# A minibinder against pilus assembly protein HicB

Target, HicB from Bacillota: MNDTYVFPSVFHTEADGISIFFPDLPGCFSCADTMEQAFSRAKEALQLHLYGMEEDGETIPASSPVGKISLRAGETIAMIEAWMPPFRERMDNRATNKTVTIPRWLDTLARREKVNYSQLLQRALKSYLGVGENPSSRVHI

Starting binder: MSKLFFKLVIGLAKGNANEFLKKVKEDPKLYKQFLEFFEFWKERNPGQRKELEKLKKKFIKKVEKL

Modelled complex:
Amino acid sequence: MNDTYVFPSVFHTEADGISIFFPDLPGCFSCADTMEQAFSRAKEALQLHLYGMEEDGETIPASSPVGKISLRAGETIAMIEAWMPPFRERMDNRATNKTVTIPRWLDTLARREKVNYSQLLQRALKSYLGVGENPSSRVHI
Amino acid sequence: MSKLFFKLVIGLAKGNANEFLKKVKEDPKLYKQFLEFFEFWKERNPGQRKELEKLKKKFIKKVEKL
Repeated sequence: MNDTYVFPSVFHTEADGISIFFPDLPGCFSCADTMEQAFSRAKEALQLHLYGMEEDGETIPASSPVGKISLRAGETIAMIEAWMPPFRERMDNRATNKTVTIPRWLDTLARREKVNYSQLLQRALKSYLGVGENPSSRVHI
Repeated sequence: MSKLFFKLVIGLAKGNANEFLKKVKEDPKLYKQFLEFFEFWKERNPGQRKELEKLKKKFIKKVEKL
């Protein structure tokens, strides 16, 4: 697993905007309205695609030499760099949705008391796992 | 038009294309155009052929379910 990747992207420009693909990374696509947006969107797409490959344990391929990439009219090559450590940290800290099932009578009581399910669940998980700011509040349950 | 096709492809890959798919179902000309774009971009990007074929099958299946 590397911290830095550089891959060639192809910017395909038409009247409706810019379409972006990476010859070496099947499924890594983006699009943009302007060239500045295209560079930003391409970097975001690359980082997300590589992160997904890392999480799935996939081998990240070697980048193609620029000279081996065939271009058509309206296309340019943009070399895109991905610095992964800040991106991985951001992805690891994002919120995720969980679907849970609880007895109806409990749900009715919790709704009546206007319980914040997410905050309560997070506190319970932190207490159980022994992570968090104040473990002593768990002890008094 | 290629940008619009790429928006569809990105949405299909992320599972977030329902509003696009509803528009496509209501417009047979647009549906046909996207099928043609799948073939065009498969030829343009030989390394992407397997992924685009997978997404094309997903596109057809999801439109039929609507």

All structures and changes in binding described here came from computation, not from experiment.

## Helix 1 and the target's strands

The first design combined F6E and L66N, and was expected to hurt binding badly. In the starting binder, which remained the template, Phe6 of helix 1 lay against the target's Ser19, Ile20, Phe21 and Phe29, while the binder's Leu66 made no lasting contact. The variant could not be placed reliably. A charge on that largely nonpolar patch was the likelier cause, although the edits were not separated.

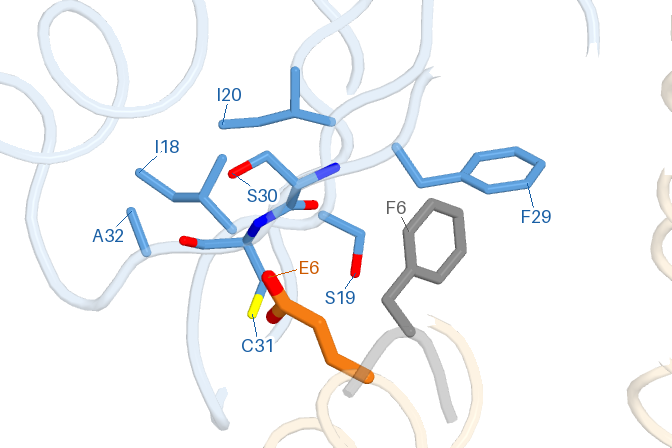
F6E laid onto the template's pose, with the old side chain gray, the new one orange, and target residues including Ser19, Ile20 and Phe29 blue. The close-ups each come from a single predicted structure, whose polar contacts are dashed; a bond that most other predictions lack is treated as absent in the text.

S2F with I10V was also expected to hurt severely. The binder's Ser2 had hydrogen-bonded to the target's Glu14 and Ser19, and its Ile10 had rested on the target's Phe29 and Ser30. No dependable pose emerged, so the loss of the serine hydroxyl could not be weighed against the shorter side chain at position 10.

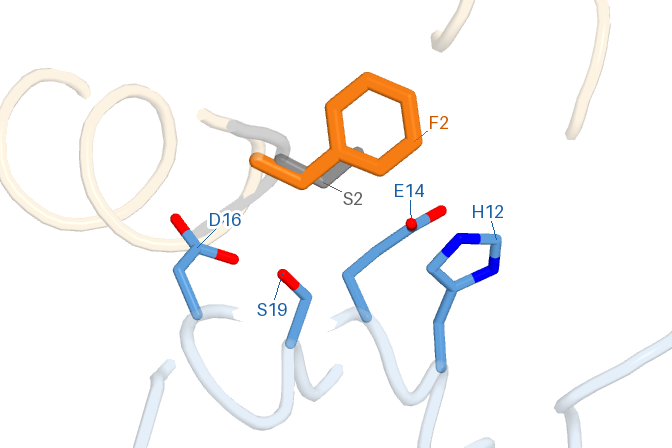
S2F beside the target's His12, Glu14, Asp16 and Ser19.

## Around the target's Gly27 and Phe29

Q48F, in helix 4, was expected to hurt. The glutamine had hydrogen-bonded to the target's backbone at Phe22, Leu25 and Gly27. Phenylalanine still touched the target's Pro26 and Phe29 but could not make those bonds, and the binder's Phe6 and Ile10 lost some packing too. This stretch of backbone seemed to need a polar partner.

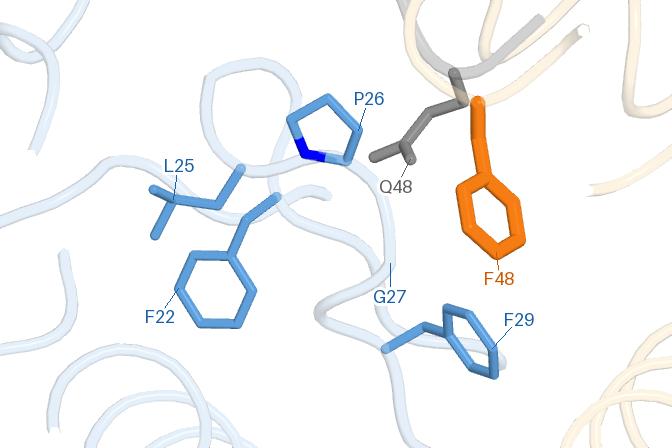
Q48F with the target's Phe22, Leu25, Pro26, Gly27 and Phe29.

Together, A13Q and L66Q were expected to help greatly, and this design became the template. The binder's Ala13 had made no stable contact, whereas Gln13 reached from helix 1 to hydrogen-bond with the backbone of the target's Gly27 and lie against its Phe29. Position 66 stayed out of the interface, which pointed to A13Q without isolating it.

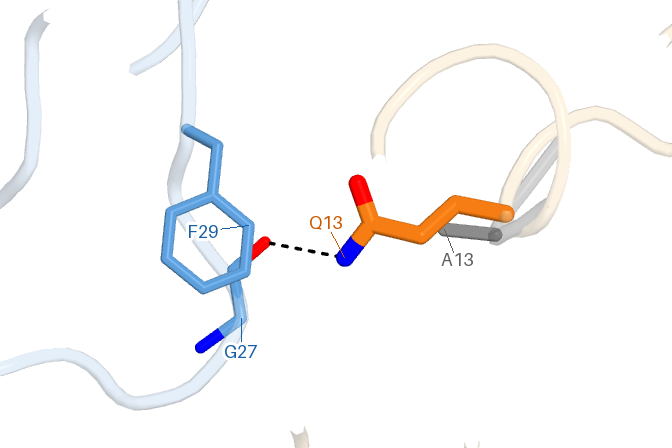
A13Q next to the target's Gly27 and Phe29.

The pair F6Y and G47M was expected to make little difference and was not kept. Tyr6 met the same target residues as the binder's original phenylalanine, suggesting room for a hydroxyl as long as the ring remained. In helix 4, Gly47 had only grazed the target's Pro26; methionine reached the target's Pro23, with no net benefit for the pair.

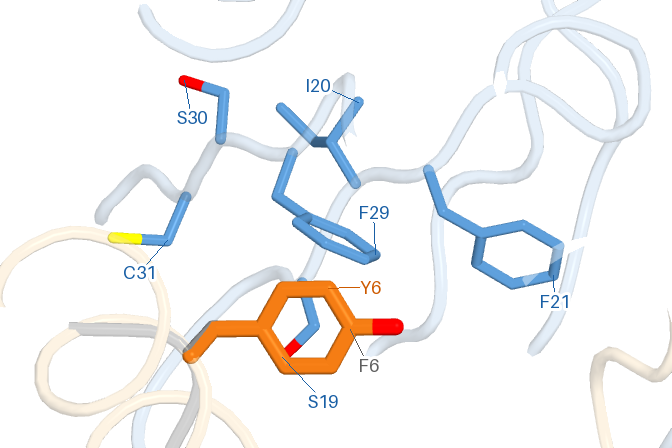
F6Y among the target's Ser19, Ile20, Phe21 and Phe29.

On its own, F6D was expected to hurt heavily. The aromatic packing against the target's Ser19, Ile20, Phe21 and Phe29 was removed, and the binder no longer had a credible placement. As with glutamate earlier, a carboxylate probably paid for shedding water here without finding a compensating partner.

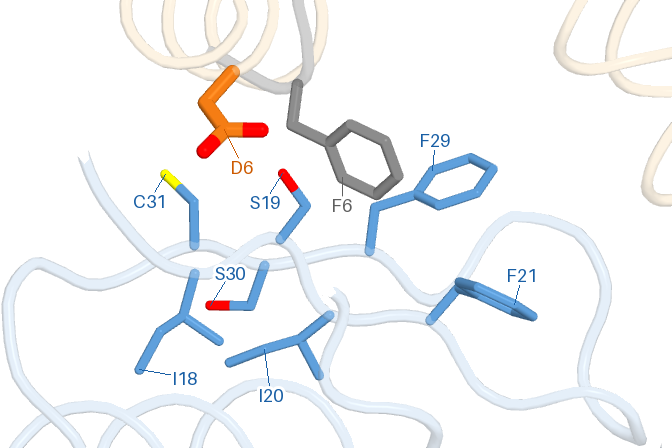
F6D superimposed on the template's pose, near the target's Ser19, Ile20, Phe21 and Phe29.

## The flanks of the aromatic patch

K3Y, early in helix 1, was expected to hurt. The lysine had formed a salt bridge with the target's Asp33 and a hydrogen bond to the backbone of its Asp16. Tyrosine kept the nearby packing, added the target's Ala32 and hydrogen-bonded to Asp33, but a neutral ring apparently could not replace a positive charge between these acidic residues.

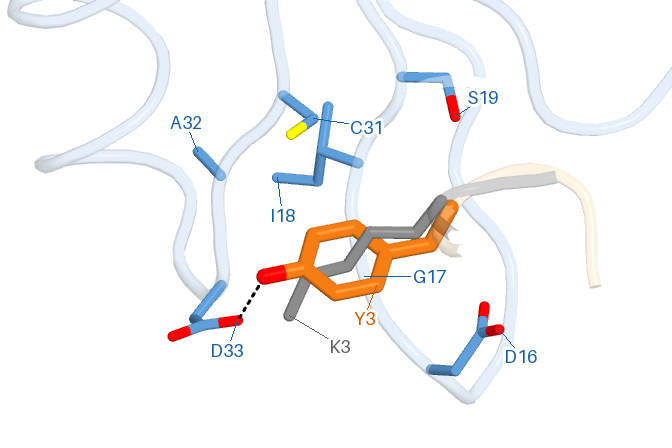
K3Y with the target's Asp16, Gly17, Cys31, Ala32 and Asp33.

In helix 4, E51V was expected to help, and it entered the template. Glutamate had touched the target's Gly27; valine covered Pro26 of the same loop as well. A compact nonpolar side chain plausibly suited the proline ring better, even though the binder's Gln48 lost its hydrogen bond to the target's Leu25.

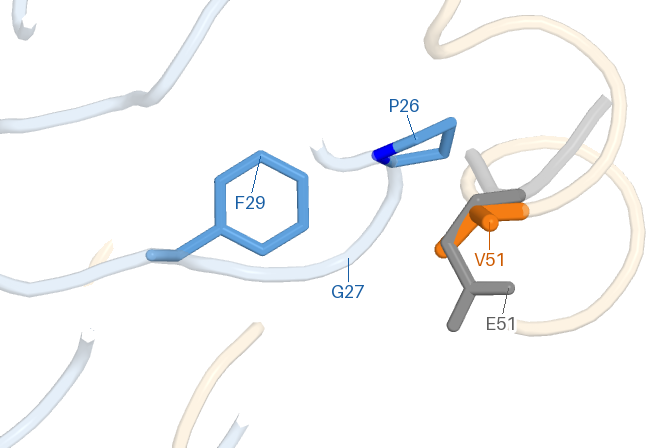
E51V beside the target's Pro26, Gly27 and Phe29.

A design carrying V9Y and N45L was expected to hurt a great deal. Tyr9 kept the binder's contact with the target's Phe29 and added a hydrogen bond to the target's Gly27 backbone. Leu45, in the loop before helix 4, touched the target's Phe21 as asparagine had, and Phe29 too. Despite further gains elsewhere, the binder's Phe6 lost contact with the target's Ile20 and Phe21. The new side chains may have crowded it out, though neither could be blamed individually.

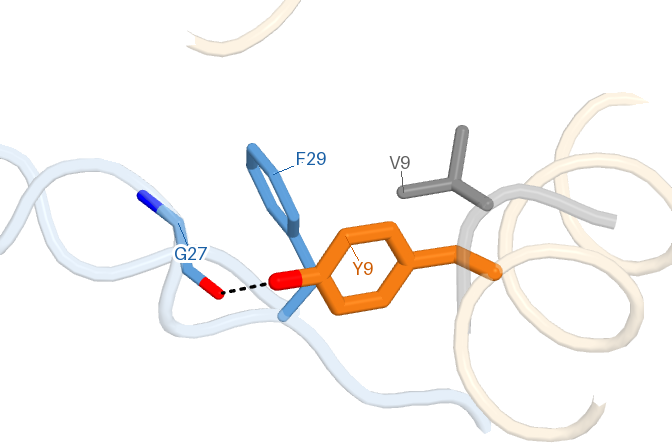
V9Y near the target's Gly27 and Phe29.

K3Y returned alongside N45Y, a combination expected to hurt. The binder's position 3 again traded its salt bridge with the target's Asp33 for a hydrogen bond. Its Tyr45 stayed on the target's Phe21 and bonded to the target's Glu75, but the binder's Phe6, Trp41 and Arg44 all gave up contacts. Since K3Y had been unfavorable alone, the effect of N45Y remained unclear.

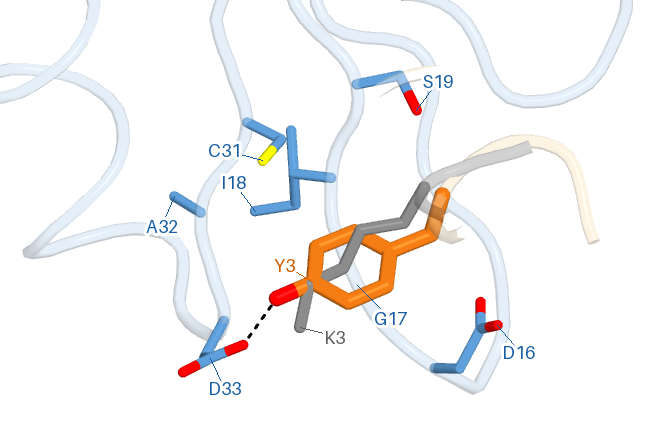
K3Y amid target residues including Asp16, Cys31, Ala32 and Asp33.

## Helix 3 and the binder's N-terminus

Combining Q13Y with R44T was expected to hurt sharply. The binder's Gln13 had engaged the target's Gly27 and Phe29. Arg44, in helix 3, had made a salt bridge with the target's Glu75, bonded to its Ser70 backbone and leaned on its Arg72 despite their like charges. With both replaced, no trustworthy pose was found, and either loss could have been responsible.

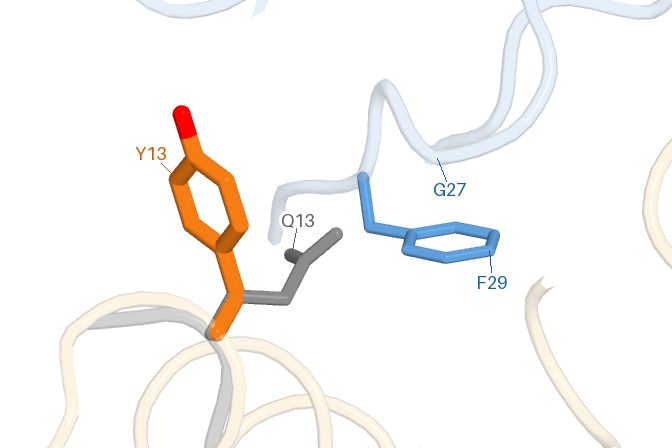
Q13Y overlaid on the template's pose, by the target's Gly27 and Phe29.

F40Y was expected neither to help nor to hurt, and the template stood. The helix 3 phenylalanine had only brushed the target's Arg72. Tyrosine hydrogen-bonded to that arginine, and the binder's Glu43 gained a salt bridge to it, but competition from water may have left these bonds worth little.

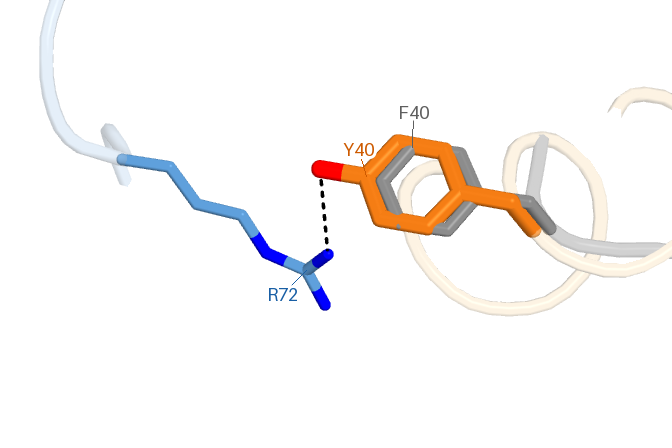
F40Y and the target's Arg72.

At the N-terminus, M1N was expected to leave binding much the same and was not adopted. Methionine had used its backbone to hydrogen-bond with the target's Glu14 and Asp16, which asparagine scarcely reached. A new bond from the binder's Lys3 to the target's Asp16 backbone perhaps compensated.

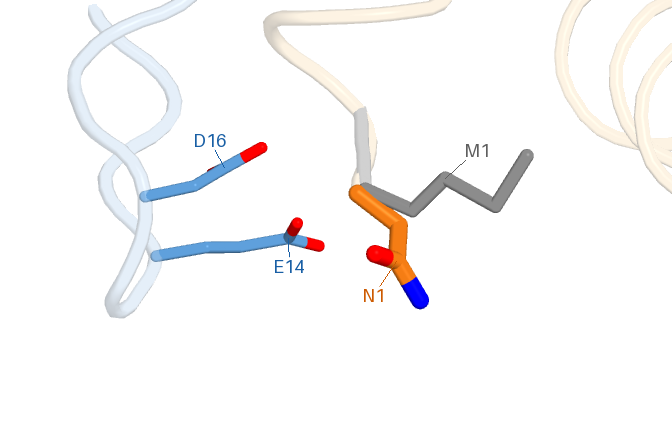
M1N near the target's Glu14 and Asp16.

Back in helix 3, W41F was expected to hurt. Tryptophan had spanned the target's His12 and Phe21, whereas phenylalanine held no consistent contact. Being aromatic was apparently insufficient without the reach of the larger indole ring.

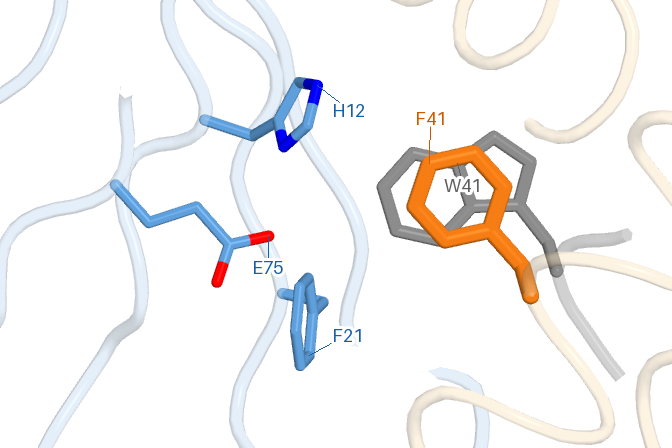
W41F with the target's His12, Phe21 and Glu75.

## The binder's loops and adjoining helix ends

N45A with G47S was expected to help, and both edits joined the template. Alanine preserved asparagine's contact with the target's Phe21. Where glycine had skimmed the target's Pro26, serine hydrogen-bonded to the backbone of the target's Pro23, and the binder's Val51 now reached the target's Phe29. The smaller loop residue, the new bond or both may have let helix 4 sit more snugly.

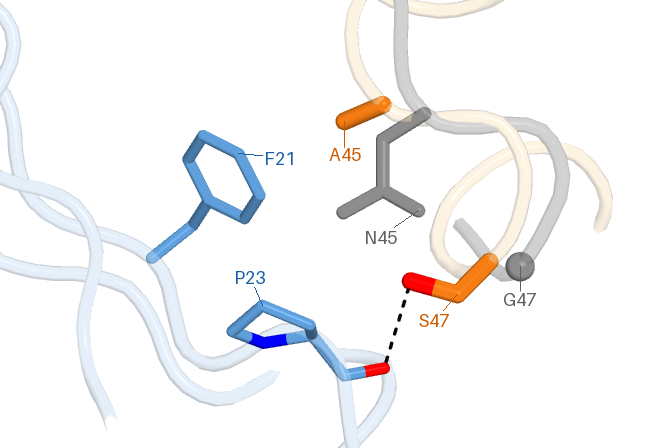
N45A and G47S beside the target's Phe21 and Pro23.

G15N and K42I together were expected to have little effect and were not retained. Neither the binder's loop position 15 nor its helix 3 position 42 engaged the target before or after. The binder's Lys3 lost contact with the target's Ala32, at no evident cost.

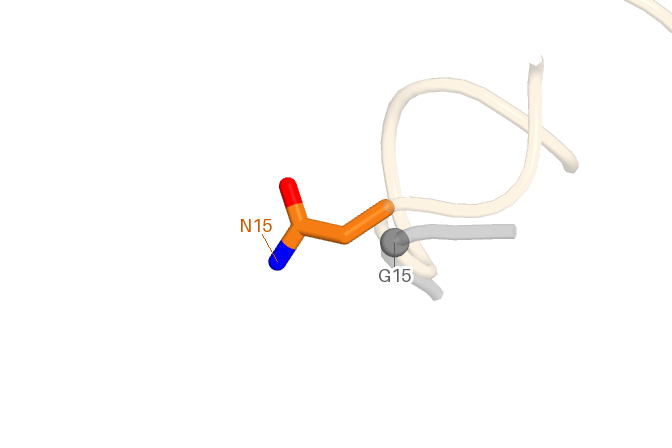
G15N, with no target residue near enough to be drawn.

## The interface as a whole

The best design carried A13Q, N45A, G47S, E51V and L66Q, and was predicted to bind far better than the starting binder, with a confidently modelled interface.

Final binder: MSKLFFKLVIGLQKGNANEFLKKVKEDPKLYKQFLEFFEFWKERAPSQRKVLEKLKKKFIKKVEKQ

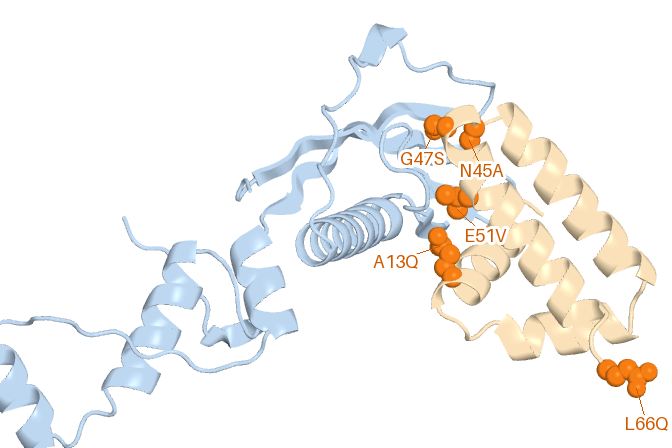
The final complex, with the target pale blue, the binder pale orange and side chains that differ from the start as orange spheres.

The predictions favored a binder that covered the target's Phe21 and Phe29, using an aromatic ring at position 6 and tryptophan at 41. The binder's Val9 and Ile10 completed that cover, and valine suited position 51 better than glutamate. Along the target's loop from Phe22 to Gly27, they favored side chains able to hydrogen-bond to backbone: glutamine at 48 and, on the evidence of paired edits, glutamine at 13 and serine at 47, the latter alongside alanine at 45. Lysine was preferred at 3, opposite the target's Asp33. Arginine at 44 similarly faced the target's Glu75, though it was never changed alone.

The changes to avoid, by these predictions, were an acid at 6, a smaller ring at 41, and aromatic replacements that removed the charge at 3 or the hydrogen bonds at 48. Tyrosine at 9 with leucine at 45 was also disfavored, a reminder that added contacts may count for little when the central aromatic packing loosens.